# Reviewing a minibinder interface on a putative pterin-4-alpha-carbinolamine dehydratase

The target is a putative pterin-4-alpha-carbinolamine dehydratase from Alphaproteobacteria, and the sequence used here may represent one domain of it. The site spans a helix, which presents nonpolar side chains with charged ones alongside, and a neighbouring loop and strand. The binder is a helical protein of 66 residues.

Target sequence: MAERLSEDARKAAVKALSGWSEVAGREAIARVFTFRDFNEAFGFMARVALVAEKNDHHPEWRNVYKTVEVVLATHDAGGVTERDIRLAEAMNAIARQFGVA

Starting binder: SMTKAERVVRAFREAAEEFVGDDPELVKAIVDWAEQNKDELAEEVKDWTDERVKRMVRSLKKAVKP

All structures and effects on binding described here are computed, not measured. Each step applies one or two swaps to the running best, initially the starting binder, and is compared with it.

## The target helix and its charged flanks

Step 1 swaps W33N in binder helix 2, and predicted affinity decreases sharply. The tryptophan lies against target F42 and A46, whereas the asparagine variant has no reliably modelled position on the target. A small polar amide probably cannot cover the nonpolar surface that an indole ring does.

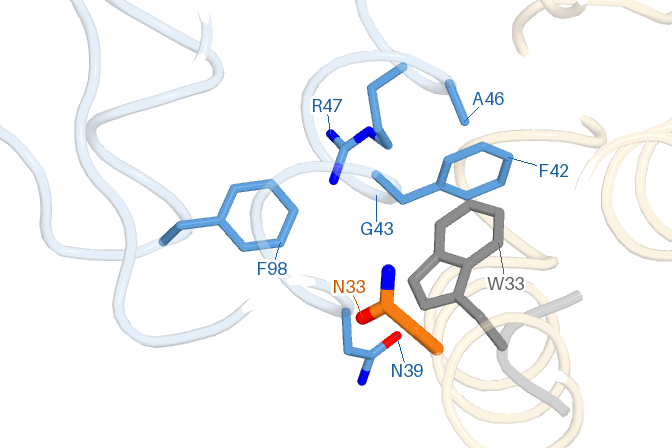
Binder W33N near target F42, G43 and A46, with the old side chain in gray, the new one in orange and target residues in blue. The close-ups each come from a single predicted structure, whose polar contacts are dashed; the description keeps to bonds found in a majority of the models.

Step 2 pairs W48Q in a binder loop with R55N in helix 3, and the variant ranks far lower. W48 covers target L50 and E53, while glutamine holds no lasting contact. N55 still touches target E53, but a hydrogen bond replaces the arginine's salt bridge. Farther away, binder V64 comes off target F38, F42 and M45. Either swap, or both, could be responsible.

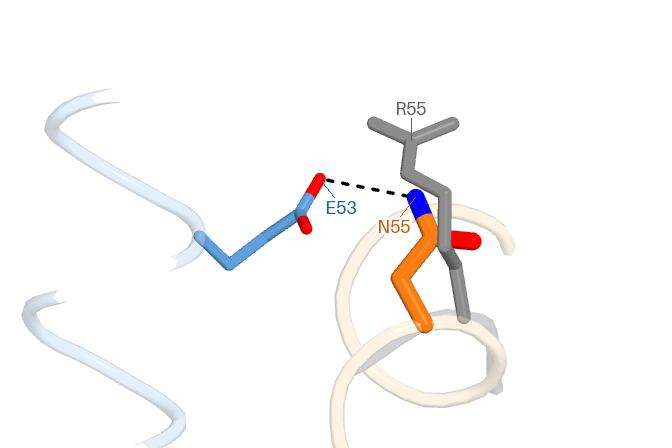
Binder R55N beside target E53.

With R52Y in binder helix 3, step 3 is much less likely to bind, by the model. R52 engages target E53 through packing, a salt bridge and a hydrogen bond to its backbone. With tyrosine, the placement of the binder becomes uncertain, suggesting that bulk does not substitute for a flexible, positively charged side chain.

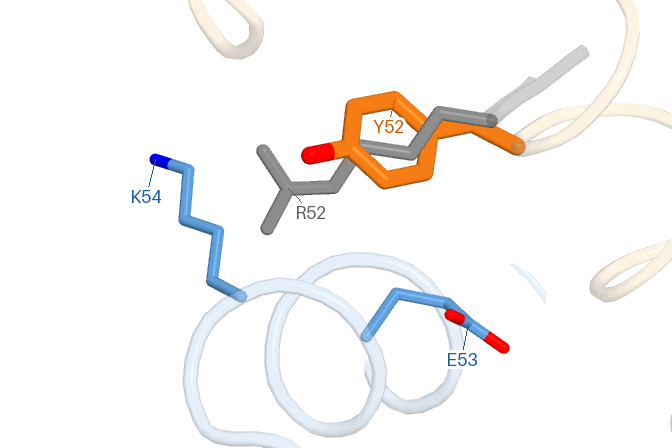
Binder R52Y with target E53 and K54.

Step 4 makes N37D in binder helix 2, and predicted affinity is lower. The asparagine hydrogen-bonds to target R47, but aspartate finds no steady partner, even though its charge might be expected to suit an arginine. Binder V64 also leaves target F38, and binder K65 loses its hydrogen bonds to target N63. The contacts do not explain why no salt bridge forms.

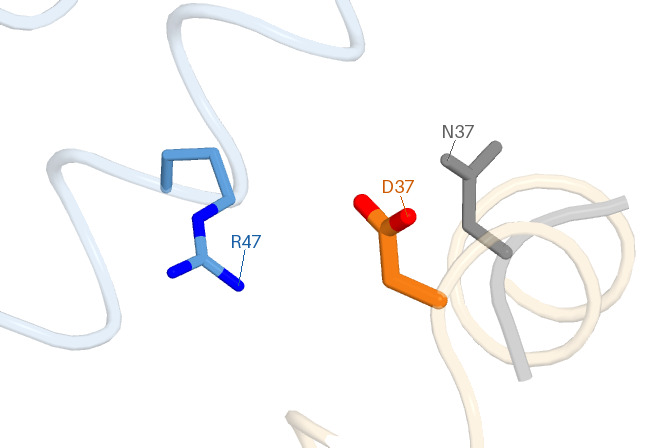
Binder N37D beside target R47.

At the same position, step 5's N37G is predicted to destabilize the complex severely. The hydrogen bond to target R47 goes again, along with binder V64's packing against target F38 and F42 and one hydrogen bond from binder K65 to target N63. The shared loss at R47 may hurt both variants, and glycine's tendency to loosen helices could add to the cost here.

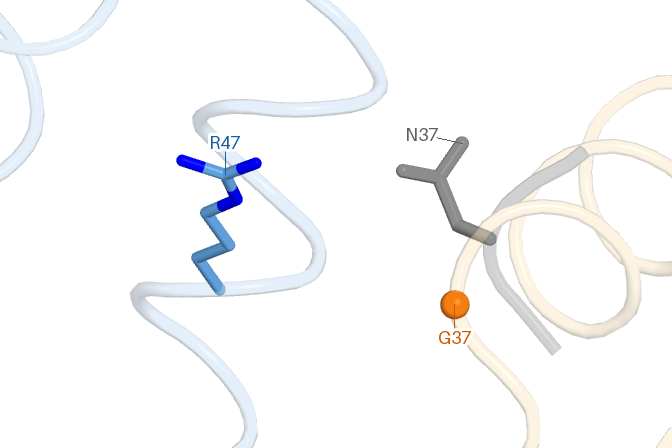
Binder N37G beside target R47.

Step 6 introduces R52D in the binder and ranks far lower. In place of the arginine's salt bridge and hydrogen bond, the short aspartate only grazes target E53, whose like charge probably repels it. The binder's tail also loosens: K65 loses hydrogen bonds to target N63 and Y65, and P66 leaves target F38.

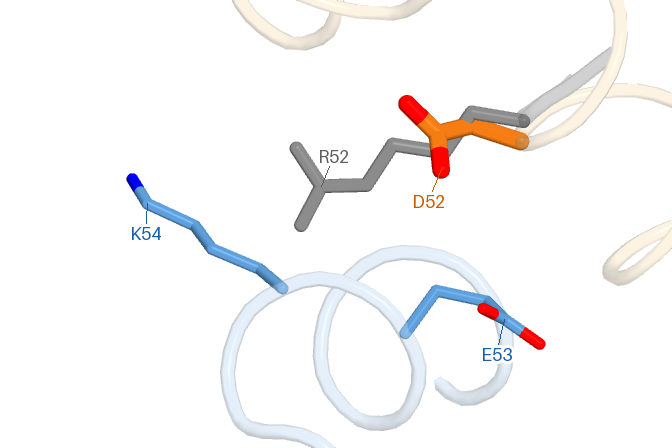
Binder R52D with target E53 and K54.

In step 7, binder W33H brings a large decrease in predicted affinity. The tryptophan's packing against target F42 and A46 gives way to a complex that cannot be modelled with confidence. Histidine is aromatic but smaller and more polar, so this result and W33N both point to a need for a broad nonpolar surface.

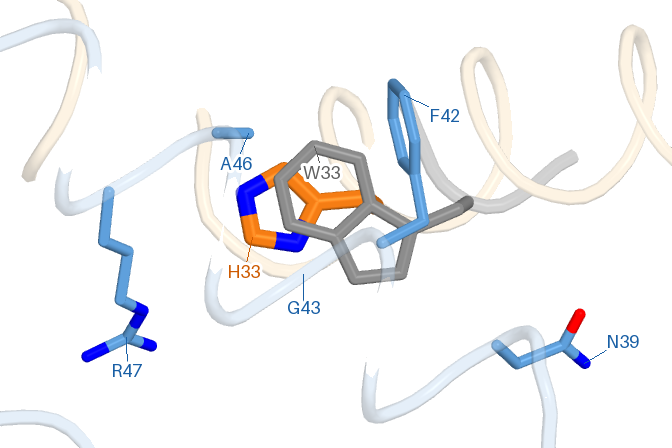
Binder W33H near target F42, G43 and A46.

## Along binder helix 3

Step 8 places L60P in binder helix 3, making the design much less likely to bind, by the model. The leucine nestles among target F42, M45, A46 and A49, and no dependable bound arrangement emerges with proline. Proline lacks both leucine's reach and the backbone NH that a helix uses, so it may damage packing and fold together.

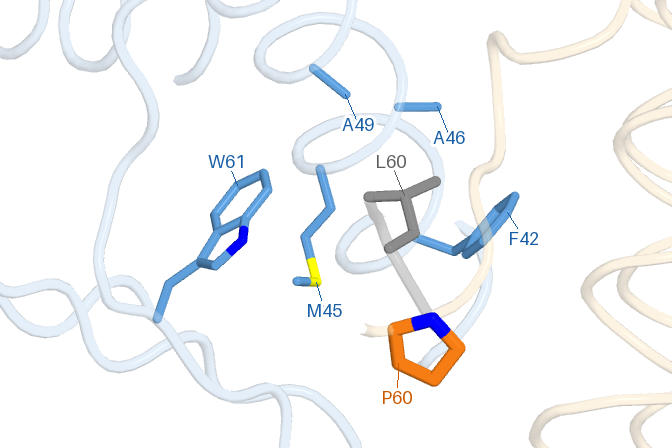
Binder L60P, laid onto the earlier design's pose, among target F42, M45, A46 and A49.

Step 9 tries L60R, and predicted affinity is again far lower. Arginine is comfortable in helices, yet the model cannot settle where this binder sits. The likely difficulty is fitting a long, charged side chain into the nonpolar patch that leucine occupies around target M45 and A46.

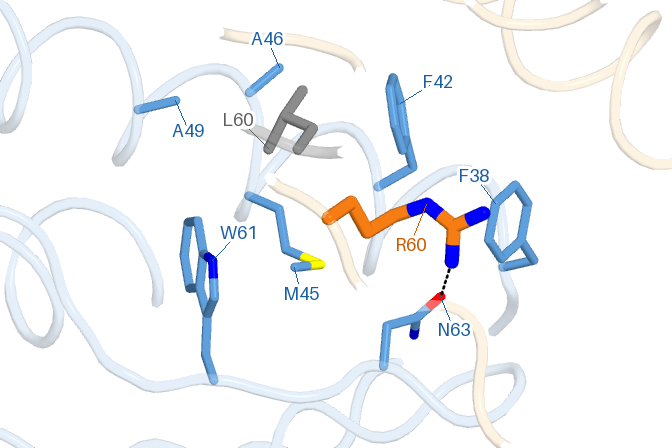
Binder L60R among target F42, M45, A46, A49 and W61.

Binder R52S, in step 10, is predicted to destabilize the complex greatly. Serine is too short to reproduce the arginine's hold on target E53, and the variant has no trustworthy placement. Aromatic, acidic and small polar replacements all fare poorly, which suggests that this position needs reach combined with positive charge.

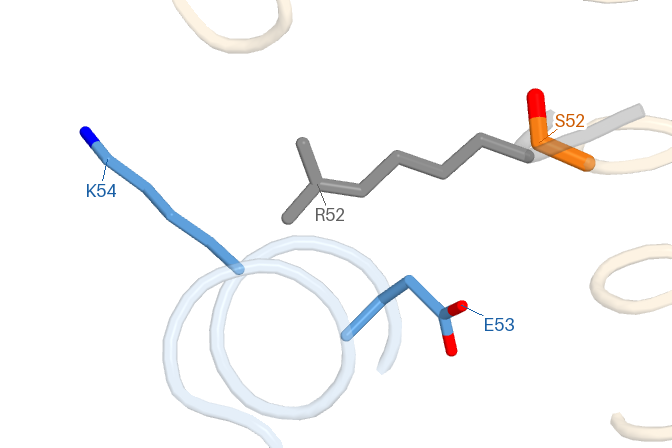
Binder R52S with target E53 and K54.

Step 11 swaps S59F in binder helix 3, and predicted affinity increases. The serine only brushes target A49 and W61, while phenylalanine packs against target H58, P59 and W61, where the loop meets the strand. These three ring-bearing residues plausibly offer an aromatic side chain a surface that serine leaves mostly unused. Binder L60 loses contact with target F42, but the net change is favorable, and S59F joins the running best.

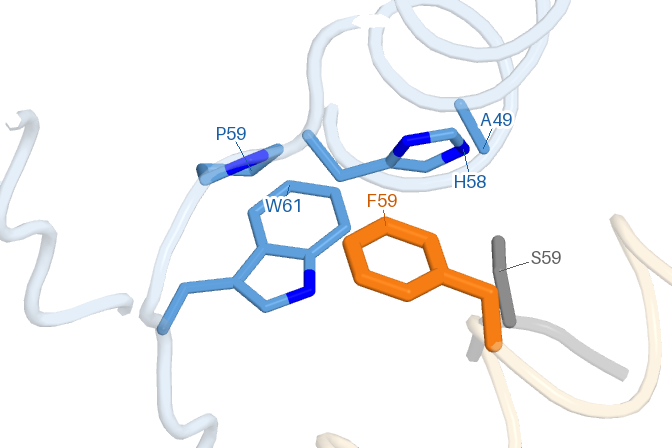
Binder S59F with target A49, H58, P59 and W61.

## The nonpolar face and the adjoining strand

Step 12 combines W33S in binder helix 2 with M56I in helix 3, and ranks far lower. In the running best, W33 covers target F42, A46 and L50, and M56 meets target A46, A49 and L50. The double variant yields no convincing complex. Losing the indole fits the other results at position 33, but the beta-branched isoleucine may also contribute, and the effects cannot be separated.

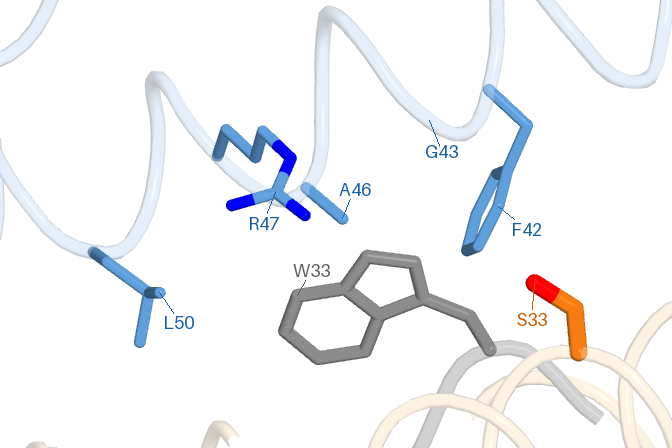
Binder W33S, laid onto the earlier design's pose, near target F42, A46 and L50.

For step 13, A29L in binder helix 2 comes with L60E in helix 3, and predicted affinity decreases steeply. A29 sits against target F38 and F42, and L60 against target M45, A46 and A49. After the swaps, the binding geometry is unresolved. A buried glutamate would probably be costly, much as arginine seems to be there, while leucine could crowd position 29. Neither swap is tested alone.

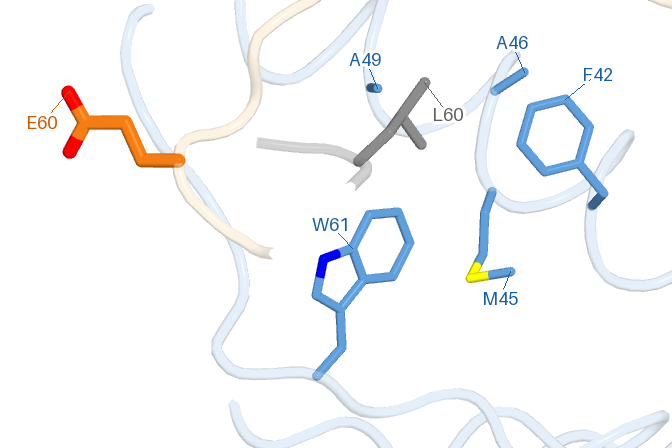
Binder L60E, laid onto the earlier design's pose, near target M45, A46 and A49.

Step 14 makes Q36A in binder helix 2 and A63G at the end of helix 3, and the pair is predicted to stabilize the complex. Position 36 has no persistent target contact before or after. G63 gives up the alanine's packing against target W61 but keeps the backbone-to-backbone hydrogen bond with target N63.

Elsewhere, binder E44 gains a salt bridge to target R47, and binder L60 regains target F42. Binder M56 and P66 lose target A46 and F38 respectively, and binder K65 loses one hydrogen bond to target N63. A small resettling of the interface may explain the gain, though neither swap can be credited separately. Both carry forward alongside S59F.

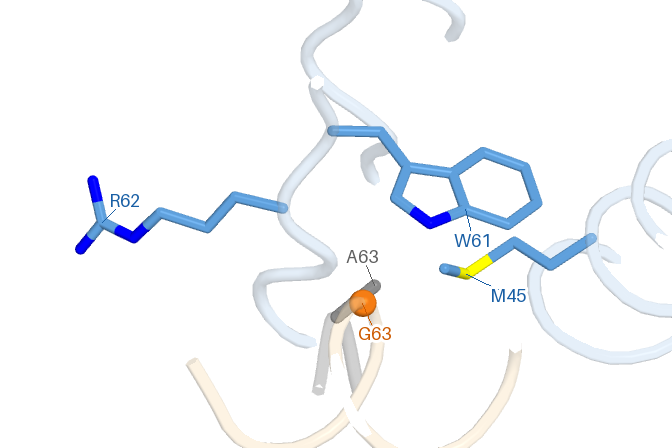
Binder A63G with target M45, W61 and R62.

## The margins around target L50 and F42

With V45Y in binder helix 2, step 15 has a far lower predicted affinity. The valine makes only glancing contact with target L50, and the tyrosine variant cannot be placed reliably. That light contact says little about the cause, although the larger ring may crowd the interface or disturb the binder's own packing.

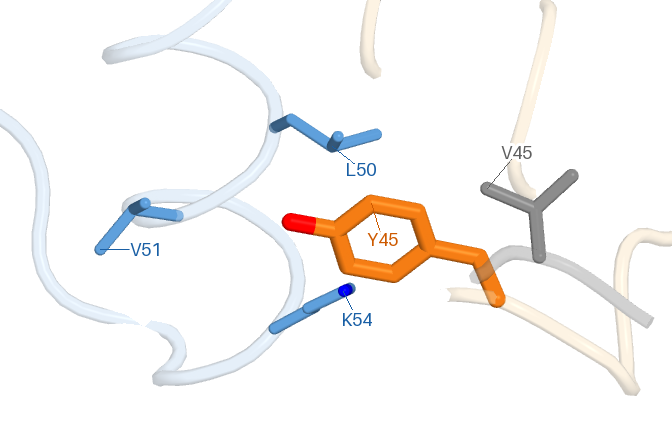
Binder V45Y, laid onto the earlier design's pose, near target L50, V51 and K54.

Step 16 swaps K61V in binder helix 3, and the design is more likely to bind, by the model. The lysine has no stable target contact, and valine just skims target F42. Larger changes occur elsewhere: binder F12 now meets F42, and binder L26 and I30 meet target F38. Meanwhile, binder L26 and A29 leave F42, and binder N37 loses its hydrogen bond to target R47. The benefit therefore appears indirect, through repacking around the two target phenylalanines. K61V enters the running best.

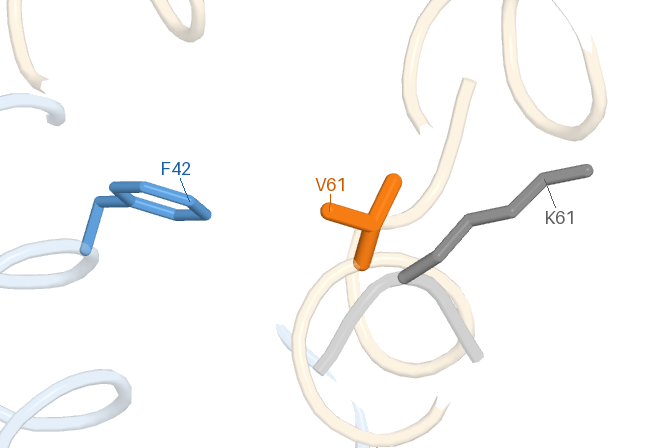
Binder K61V beside target F42.

Step 17 makes F12V in binder helix 1, and the variant ranks far lower. Phenylalanine reaches target F42, whereas the shorter valine keeps no regular contact with the target. Binder L26, A29 and I30 all lose target F38. Binder N37 recovers its hydrogen bond to target R47, and binder L41 and F59 pick up target L50 and A49, but these gains do not compensate. The ring at position 12 seems to support the whole cluster around F38 and F42.

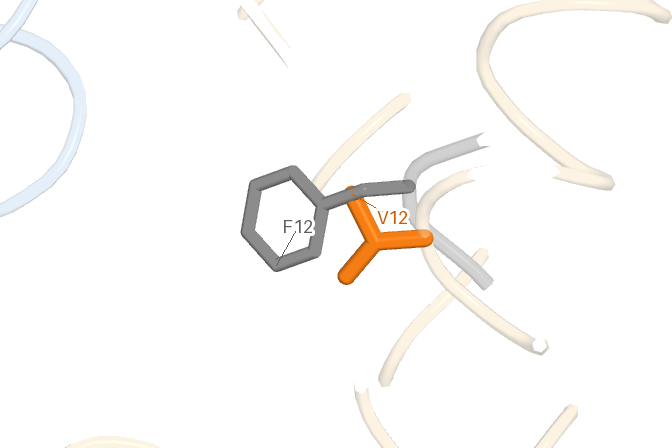
Binder F12V, with the old binder laid onto the new pose and no target residue close enough to be drawn.

## The whole interface

The overall best is the design from step 16, which carries Q36A, S59F, K61V and A63G. Its predicted affinity is far higher than that of the starting binder, and its interface is modelled with confidence.

Best design: SMTKAERVVRAFREAAEEFVGDDPELVKAIVDWAEANKDELAEEVKDWTDERVKRMVRFLVKGVKP

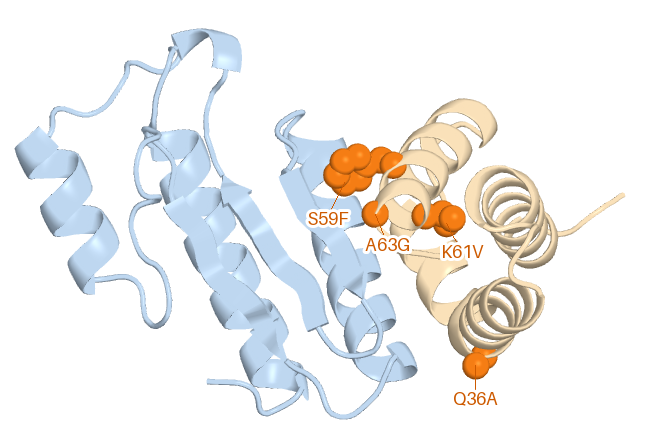
The whole final complex, with the target in pale blue, the binder in pale orange and side chains that differ from the start as orange spheres.

The predictions favor broad nonpolar coverage of the target helix. That means tryptophan at binder position 33 over target F42, G43 and A46, leucine at 60 against target F42, M45 and A46, and phenylalanine at 12 reaching F42. Binder L26, A29, I30 and V64 surround target F38, while binder W48 and M56 cover target L50, though their individual contributions are not isolated. An aromatic ring at binder position 59 extends the interface onto target H58, P59 and W61, and valine is preferred to lysine at binder position 61.

Around that core, the predictions favor complementary charge and backbone pairing. Binder R52 and R55 form salt bridges with target E53, with the clearest case for arginine at 52, and binder E40 pairs with target R47. The backbones of binder G63 and K65 hydrogen-bond to the target strand at N63. Asparagine ranks above aspartate and glycine at binder position 37, although its hydrogen bond is absent from the best design.

The swaps to avoid, by the model, are smaller polar residues at binder position 33, charge or proline at 60, loss of the arginine at 52, valine at 12 and tyrosine at 45.